# Changes to a minibinder against an Actinomyces bifunctional nuclease family protein

The target is a bifunctional nuclease family protein from Actinomyces, possibly a single domain of it.

Target sequence: MHGMSLMGVRASQEGGGLVAILVEEDGPRMVAVPVSARDALTLSSGEGTASSTWSALLTSTLHAVGAQLRGLVLDVDADGALSTGVRVVAADGGEHLVPCCPAEALILAYERRARLRASSALLRLRAVDLTGETVQEQVARLRSALDAGPGGLGP

Starting binder: SFEKGNNIMVRYFARKIKEIAEAGKLEEAKEAYEAKVEVLKILIFDEKEAEKLVKKLREEAEKIFKEAEKN

In silico complex, binder last:
């Protein structure tokens, strides 16, 4: 598992959709994660606009039953698609990985300061490595990665 | 909010520029610096934040280039 930090949210250049940009905390890799316009606003606002009442309700519910939010996991499923989950530790110490959508994971990480981690398989399959290339190759590879995300392509 | 991820990126870019410069490849290090400035401008949608991060990277790169030129 590799620690990830949210770097920003931006529009796809081809008019597809919005992506959240995650950077590997100990390495040179980044991943673009598709998000809706509503989720992008939540991630970008950073203050006062508590737009995610569901994350507060989730946290309060976990607390009421003696459970703890341990972290968020980004992974890939058998088809290579992005999969995400919430790691919860139950009152009895049992650990559970509860599936969620990518935007929910990012919002929890951002609003609840939960640890966000990515599997090695996800990074190997979908990350962009920004090492040692000419300006044109780095820009082209980055633009292709940002446009190839699930919401990034036209037709 | 985004400051942690942005600072990680700038520190990584500065480290890579320094590695090239310390290998004796000063012109290649300067080309890498310019490439990473363009990457920051693409990644950072907000122009004010992009300029802030470019300024941070420039300050680090200038130190690296000055040290490399001393031999």
């Amino acid at each position: 598992m590799h620690g990830m930090s949210l770097m920003g949210v931006r529009a796809s250049q081809e008019g597809g959709g919005l992506v959240a940009i995650l950077v590997e905390e100990d390495g040179p890799r980044m991943v673009a994660v598709p998000v809706s316009a509503r989720d992008a606003l939540t991630l970008s606002s950073g203050e006062g606009t508590a737009s995610s009442t569901w994350s507060a309700l989730l946290t309060s519910t976990l607390h009421a039953v003696g459970a703890q939010l341990r972290g968020l996991v980004l992974d890939v499923d058998a088809d290579g698609a992005l999969s995400t989950g919430v790691r919860v530790v139950a009152a009895d110490g049992g650990e559970h990985l509860v599936p969620c959508c990518p935007a929910e994971a990012l919002i929890l990480a951002y609003e609840r300061r939960a640890r966000l981690r990515a599997s090695s398989a996800l990074l190997r399959l979908r990350a962009v490595d920004l090492t040692g290339e000419t300006v044109q190759e780095q820009v082209a590879r980055l633009r292709s990665a940002l446009d190839a995300g699930p919401g990034g392509l036209g037709p | 909010s985004f400051e942690k991820g942005n600072n990680i990126m700038v520190r990584y870019f500065a480290r890579k520029i320094k590695e090239i410069a310390e290998a004796g490849k000063l012109e290649e290090a300067k080309e890498a610096y310019e490439a990473k400035v363009e990457v920051l401008k693409i990644l950072i949608f907000d122009e004010k934040e992009a300029e802030k991060l470019v300024k941070k990277l420039r300050e680090e790169a200038e130190k690296i280039f000055k040290e490399a030129e001393k031999n």

All structures and binding effects described here are computed predictions, not measurements.

1. A35F/L43W enlarges two side chains on the binder's second helix, where Ala35 rests against target Val135 and Leu43 against target Met7 and Leu142. The predicted effect on binding is unfavorable, and the starting design remains the incumbent. The mutant has no reliable docked arrangement. One or both rings may be too large for the space available.

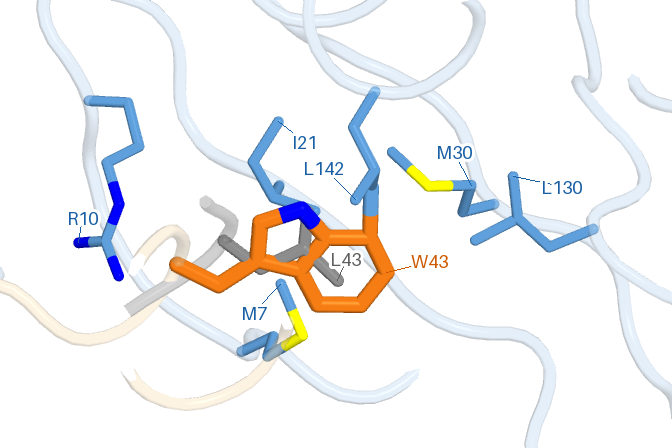
L43W near target Met7, Ile21, Met30 and Leu142, with the old side chain gray, the new one orange and target residues blue. Only one of the repeated predictions is pictured each time, with dashes for its possible hydrogen bonds; the discussion ignores those that don't recur across predictions.

2. S1N changes the binder's first residue, which only grazes target Tyr110. The mutant is predicted to bind about as avidly as the incumbent, which stays. Asn1 hydrogen-bonds to the backbone of target Ser44 and touches Gly46 and Tyr110. Contacts made by a chain end, probably mobile and wet, may simply be worth little.

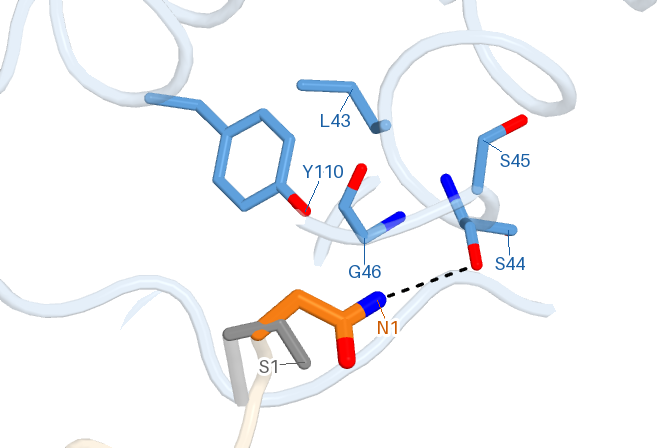
S1N beside target Ser44, Gly46 and Tyr110.

3. G5I puts a branched side chain on the first helix, where the binder's Gly5 lightly brushes target Ser5, Leu6, Met7 and Val23. The computed effect on binding is unfavorable, so the change is dropped. No dependable complex emerges. Glycine probably lets the helix lie close to the target's strands, and isoleucine would hold it off.

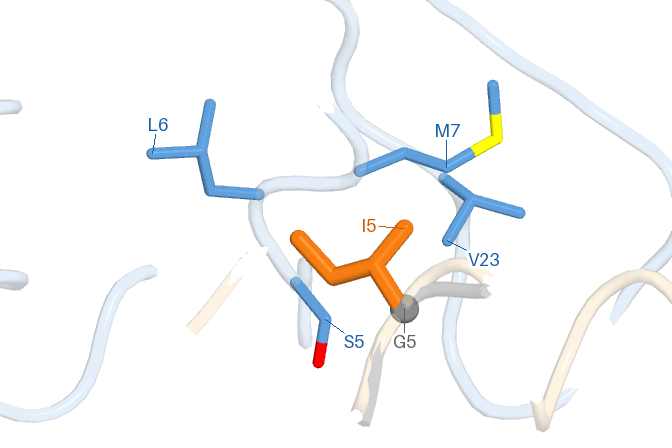
G5I laid onto the earlier design's pose, with target Ser5, Leu6, Met7 and Val23.

4. F2L/I42F/I44E alters both ends of the interface. Binder Phe2 lies on target Leu6, Met7, Gly8 and Leu43; Ile42 touches target Val139, Leu142 and Arg143 and bonds through its backbone to Arg10; Ile44 skims target Met7. If the binder takes on these changes, its engagement is expected to be impaired, and the incumbent stands. The mutant's placement is uncertain. Lost aromatic surface, crowding at 42 or a charge beside the target's methionine could each be responsible.

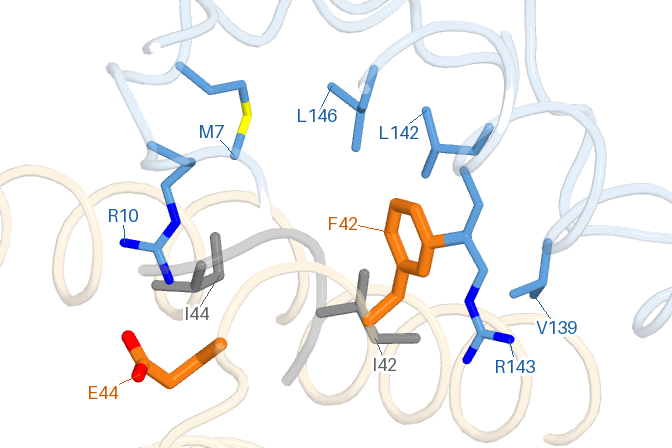
I42F and I44E with target Met7, Arg10, Val139, Leu142 and Arg143.

5. G5F/I8H/M9I reworks the first helix, where Gly5 sits lightly over the target's strands, Ile8 contacts target Val23 and Glu25, and Met9 contacts target Met7 and Val23. Relative to the incumbent, the mutant is predicted to disfavor complex formation and is set aside. Again there is no trustworthy docking. Bulk at position 5 is a suspect, given G5I, though the other changes may contribute.

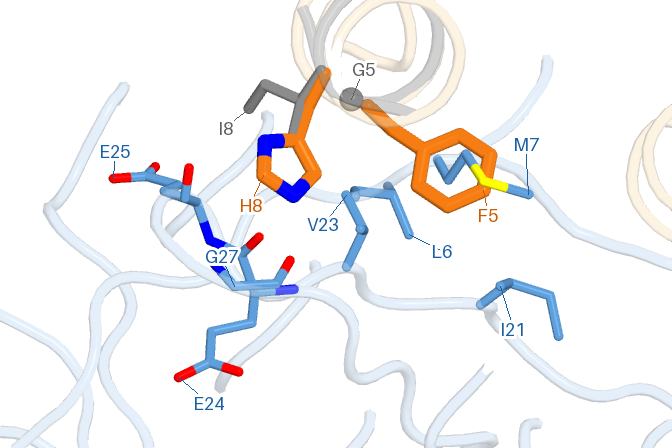
G5F and I8H laid onto the earlier design's pose, with target Met7, Val23 and Glu25.

6. Y12F/I42D removes the hydroxyl from binder Tyr12, which touches target Pro28 and Thr131, and puts an acid where Ile42 meets target Val139, Leu142 and Arg143. The predicted effect is roughly neutral for binding, and neither change is kept. Phe12 lies along target Asp26, Gly27 and Pro28. Asp42 keeps the backbone bond to target Arg10 and forms a salt bridge with Arg143, which may offset the hydrophobic contacts it gives up.

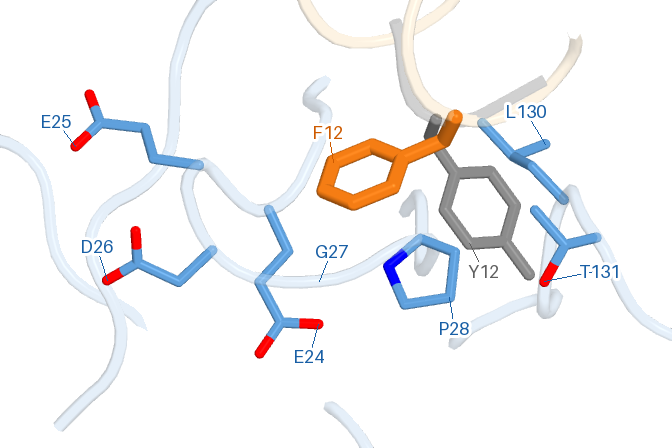
Y12F beside target Asp26, Gly27, Pro28 and Thr131.

7. K36R/F45E changes binder Lys36, which hydrogen-bonds to target Gln138 and the backbone of Leu130, and Phe45, a loop residue lying against target Arg10. The mutant should, by prediction, bind more avidly, and it becomes the incumbent. Arg36 bonds to the backbone of both Leu130 and Gly132 in the target, as suits a guanidinium with several donors. Glu45 stays against target Arg10, whose charge it complements, and adds a bond to the Ala11 backbone. Binder Phe2, Lys16 and Ile44 also gain contacts, and the credit cannot be divided between the changes.

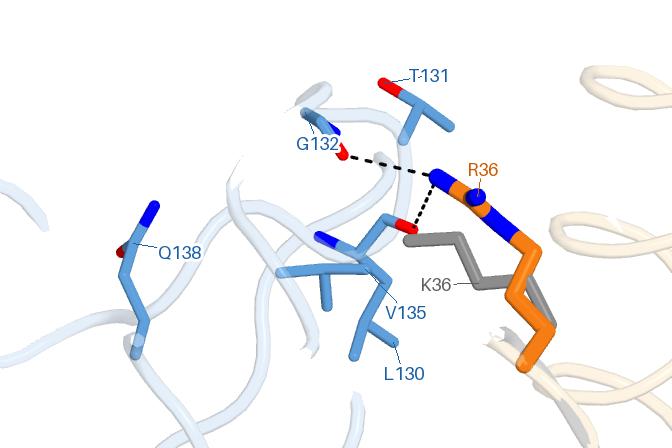
K36R with target Leu130, Thr131, Gly132 and Gln138.

8. F13E/L43I/E45V replaces binder Phe13, which rests on target Leu130; Leu43, now against target Met7, Met30 and Val139; and the new Glu45, at target Arg10 and Ala11. The calculation puts the effect on binding as strongly unfavorable, so all are discarded. No convincing complex forms. Plausibly a carboxylate sits poorly against leucine, isoleucine fits differently at 43, or valine's inability to make a side-chain hydrogen bond matters.

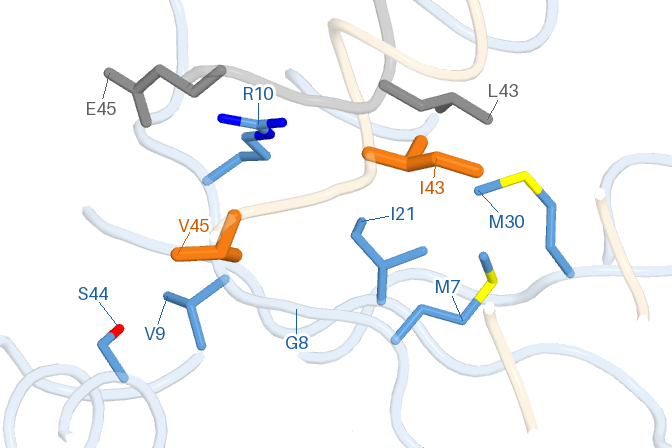
L43I and E45V with target Met7, Arg10, Ile21 and Met30.

9. K4N/I8N/R36Y changes binder Lys4, salt-bridged to target Glu25; Ile8, against target Val23 and Glu25; and Arg36, bonded to the target's backbone at Leu130 and Gly132. With these changes, predicted engagement is severely impaired, and the incumbent is retained. The model cannot place this mutant with confidence. It gives up positive charges and a hydrophobic side chain together, so no single cause can be assigned.

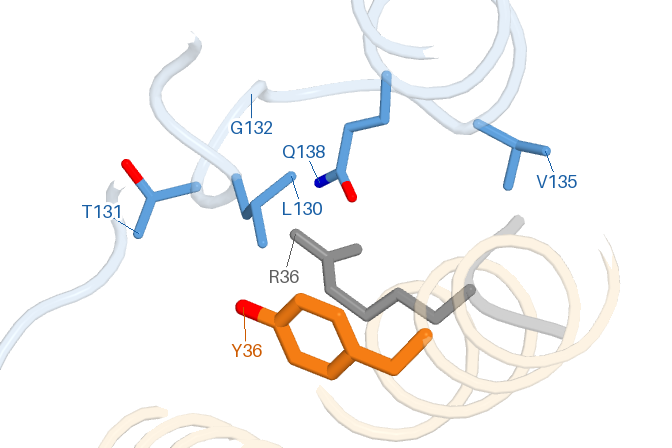
R36Y with target Leu130, Thr131, Gly132 and Gln138.

10. N6R lengthens a first-helix residue that makes only glancing contact with target Met7. Relative to the incumbent, it is predicted to favor complex formation by a large margin, and it is carried forward. Arg6 lies along target Met7 and hydrogen-bonds to its backbone, while binder Glu38 picks up target Gln136. Arginine probably succeeds through reach, its aliphatic stem covering the methionine while its tip finds a main-chain carbonyl.

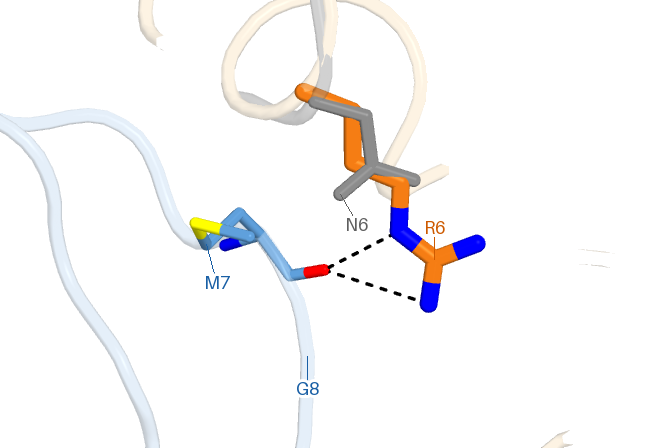
N6R beside target Met7 and Gly8.

11. M9R places a charge where binder Met9 now contacts target Met7 and Leu130. The computed effect is unfavorable for binding, and the incumbent keeps methionine. Arg9 touches target Met7 and Val23 and bonds to the backbone of Glu24 and Gly27. However, binder Ile8 and Tyr12 lose target Val23, and Tyr12 loses its own bond to Glu24. Arginine seems to take over its neighbors' contacts while leaving target Leu130, and small gains elsewhere evidently do not compensate.

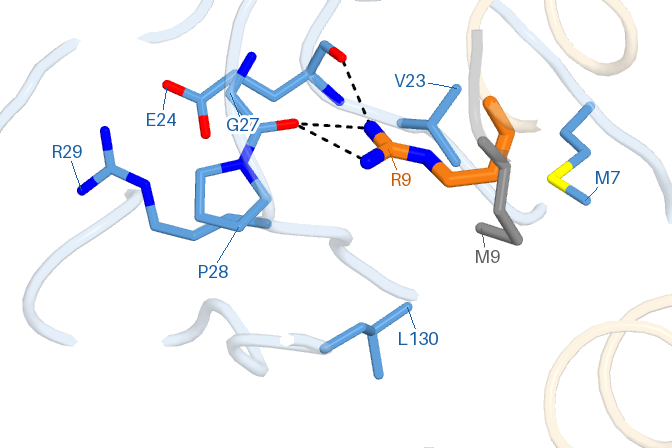
M9R with target Met7, Val23, Glu24, Gly27 and Leu130.

12. V39T swaps a methyl for a hydroxyl on the second helix, where binder Val39 meets target Val135, Gln136 and Val139. The mutant is expected to bind less avidly than the incumbent and is not kept. Thr39 retains only target Val139, and binder Tyr12 loses its contacts with target Val23 and Glu24. The shapes are nearly identical, so the likely cost is a polar group against a largely hydrophobic helix face.

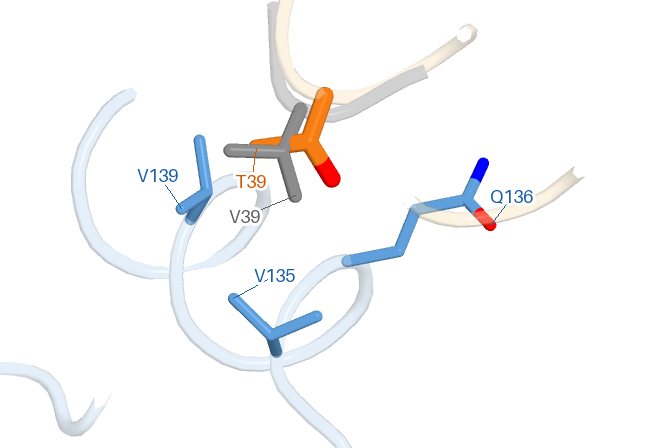
V39T facing target Val135, Gln136 and Val139.

13. F2V/K4V/V39F shrinks binder Phe2, which covers target Leu6, Met7, Gly8 and Tyr110; removes the Lys4 salt bridge to target Glu25; and enlarges Val39 against the target's helix. The prediction rates the effect on binding as very unfavorable, leaving the incumbent in place. Val2 reaches only target Leu6 and Met7, and Val4 just brushes Ser5. Phe39 meets target Gln138, Val139 and Leu142, and nearby binder residues switch partners. Lost anchoring of the first helix is a reasonable explanation, although the new ring may also disturb the second.

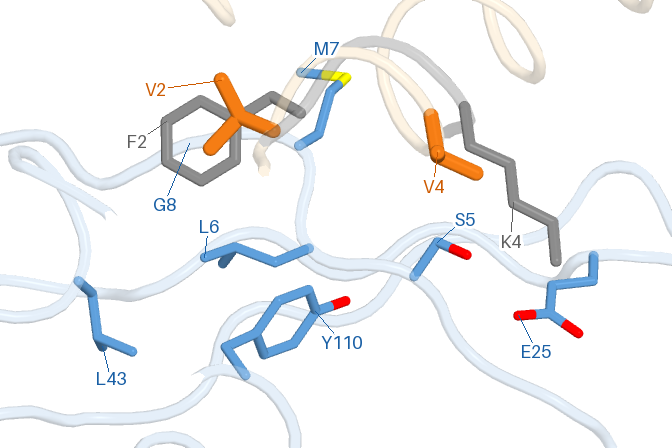
F2V and K4V with target Leu6, Met7, Gly8, Glu25 and Tyr110.

14. S1N/M9R combines changes at binder Ser1, which skims target Leu6 and Tyr110, and Met9, which rests on target Met7 and Leu130. If the binder takes on both, its predicted engagement is impaired, so the incumbent stays. The binder shifts on the target, and Asn1 makes only faint contacts. Arg9 again bonds to the target's Glu24 and Gly27 backbone, with the same losses at binder Ile8 and Tyr12, suggesting that it accounts for the decline.

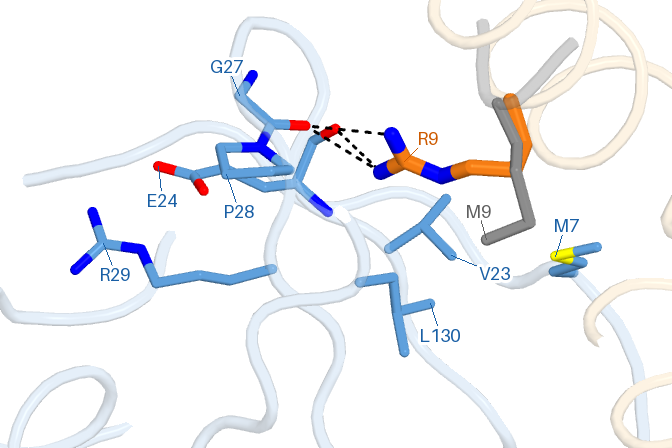
M9R, within S1N/M9R, with target Met7, Val23, Glu24 and Gly27.

15. S1N is now tried alone on the present incumbent, whose Ser1 is marginally in contact with target Leu6 and Tyr110. It is predicted to leave complex formation essentially unaffected and is not adopted. Asn1 grazes target Leu6, Leu43, Ser45 and Tyr110, without the hydrogen bond seen earlier. This supports the idea that the terminus contributes little.

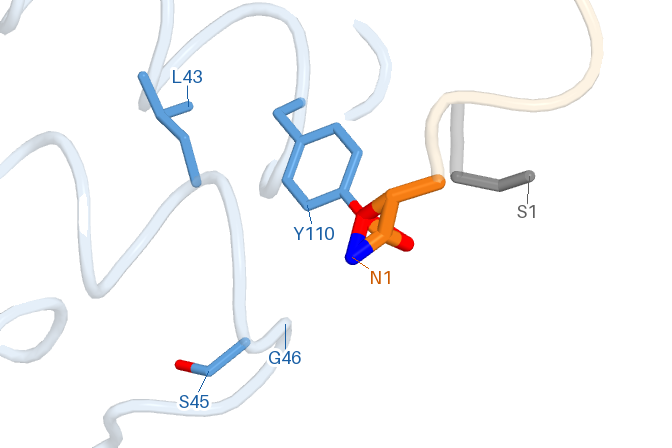
S1N near target Leu43, Ser45 and Tyr110.

16. K4R exchanges one base for another at the binder's salt bridge with target Glu25. The predicted effect is about neutral for binding, and lysine stays. Arg4 makes the same salt bridge, so either long, positively charged side chain appears to serve.

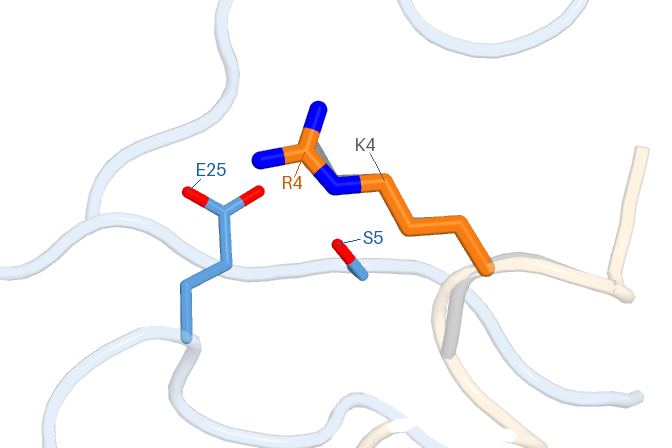
K4R with target Ser5 and Glu25.

17. S1N/M9R/A32F again replaces the peripheral Ser1 and the Met9 that touches target Met7 and Leu130, and also changes Ala32, a second-helix binder residue with no consistent target contact. This mutant is predicted to bind more avidly and becomes the incumbent. The binder shifts, Arg9 makes the same trades as before, and Phe32 settles against target Thr131. Since S1N/M9R alone does worse, A32F makes the difference in this background, probably by covering a loop that alanine cannot reach. Whether it needs Arg9 is untested.

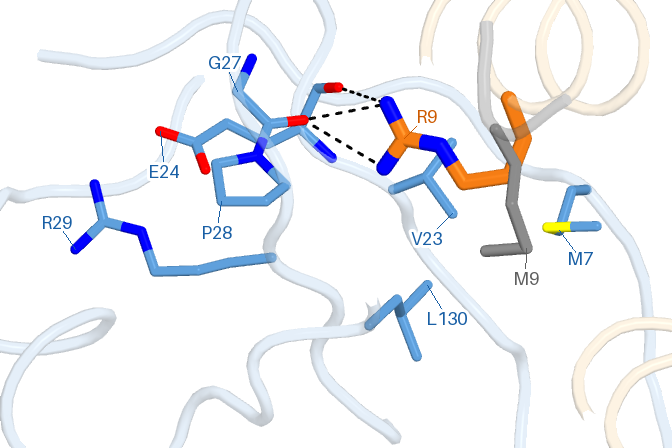
M9R, within S1N/M9R/A32F, with target Met7, Val23, Glu24, Gly27 and Leu130.

18. L43Q/E45Q puts amides at binder Leu43, which contacts target Met7 and Leu142, and Glu45, which lies against target Arg10 and bonds to the Ala11 backbone. The computed effect on binding is strongly unfavorable, and the incumbent stands. Both glutamines keep those contacts, and binder Arg9 even gains a bond to the target's Arg29 backbone, so contacts alone do not explain the result. Burying an amide among hydrophobic residues, or losing the charge near target Arg10, may be the cost.

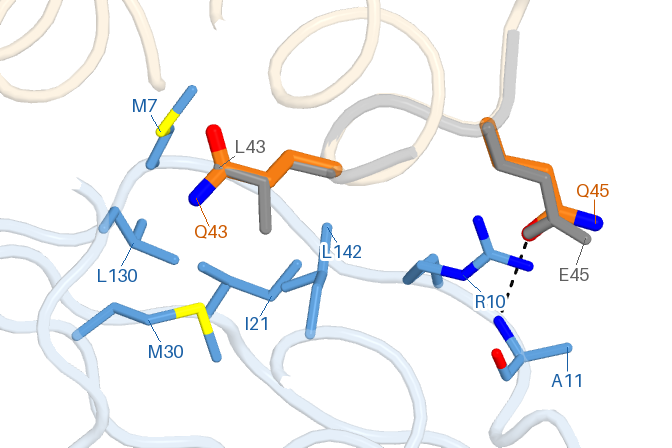
L43Q and E45Q with target Met7, Arg10, Ala11 and Leu142.

The best design overall is the mutant from step 17, which differs from the start by S1N/N6R/M9R/A32F/K36R/F45E. It has a confidently modelled interface and is predicted to bind far better than the starting design.

Final binder: NFEKGRNIRVRYFARKIKEIAEAGKLEEAKEFYEARVEVLKILIEDEKEAEKLVKKLREEAEKIFKEAEKN

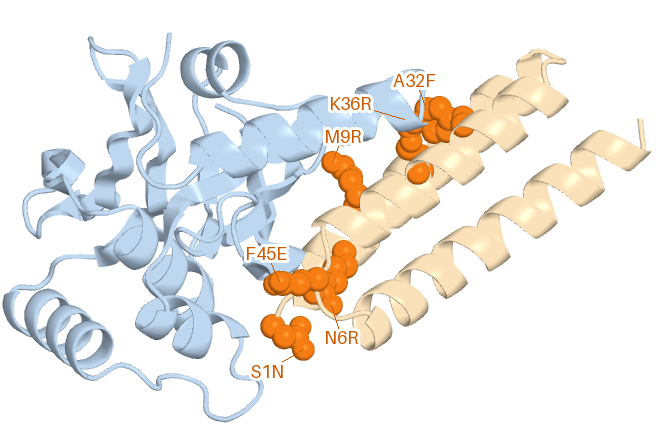
The whole final complex, with the target pale blue, the binder pale orange and the side chains that differ from the start as orange spheres.

The predictions favor a binder that packs closely around target Met7 and hydrogen-bonds to the exposed backbone nearby. On the first helix, that means glycine at 5 and arginine at 6, the clearest single gain. The best design also keeps Phe2 over target Leu6 to Val9, Phe13 on target Leu130, and a base at 4 for target Glu25, where lysine and arginine do equally well. Arginine at 9 is unfavorable alone and appears in an improved design only alongside Phe32.

On the second helix and the following loop, the predictions favor an aromatic ring at 32 against target Thr131, valine at 39, and leucine at 43 between target Met7 and Leu142. Arg36, bonded to the target's Leu130 and Gly132 backbone, and Glu45, beside target Arg10 and Ala11, are favored as a pair. Position 1 seems indifferent to serine or asparagine, and Phe12 with Asp42 is tolerated.

The changes to avoid are bulk at 5 and a polar side chain at 39. Shrinking Phe2, removing the charge at 4, 36 or 45, and replacing Leu43 also accompany weaker predicted binding, though only in mutants carrying other changes. A new hydrogen bond is no guarantee of a gain, particularly when it lies at a chain end or displaces a neighbor's contacts.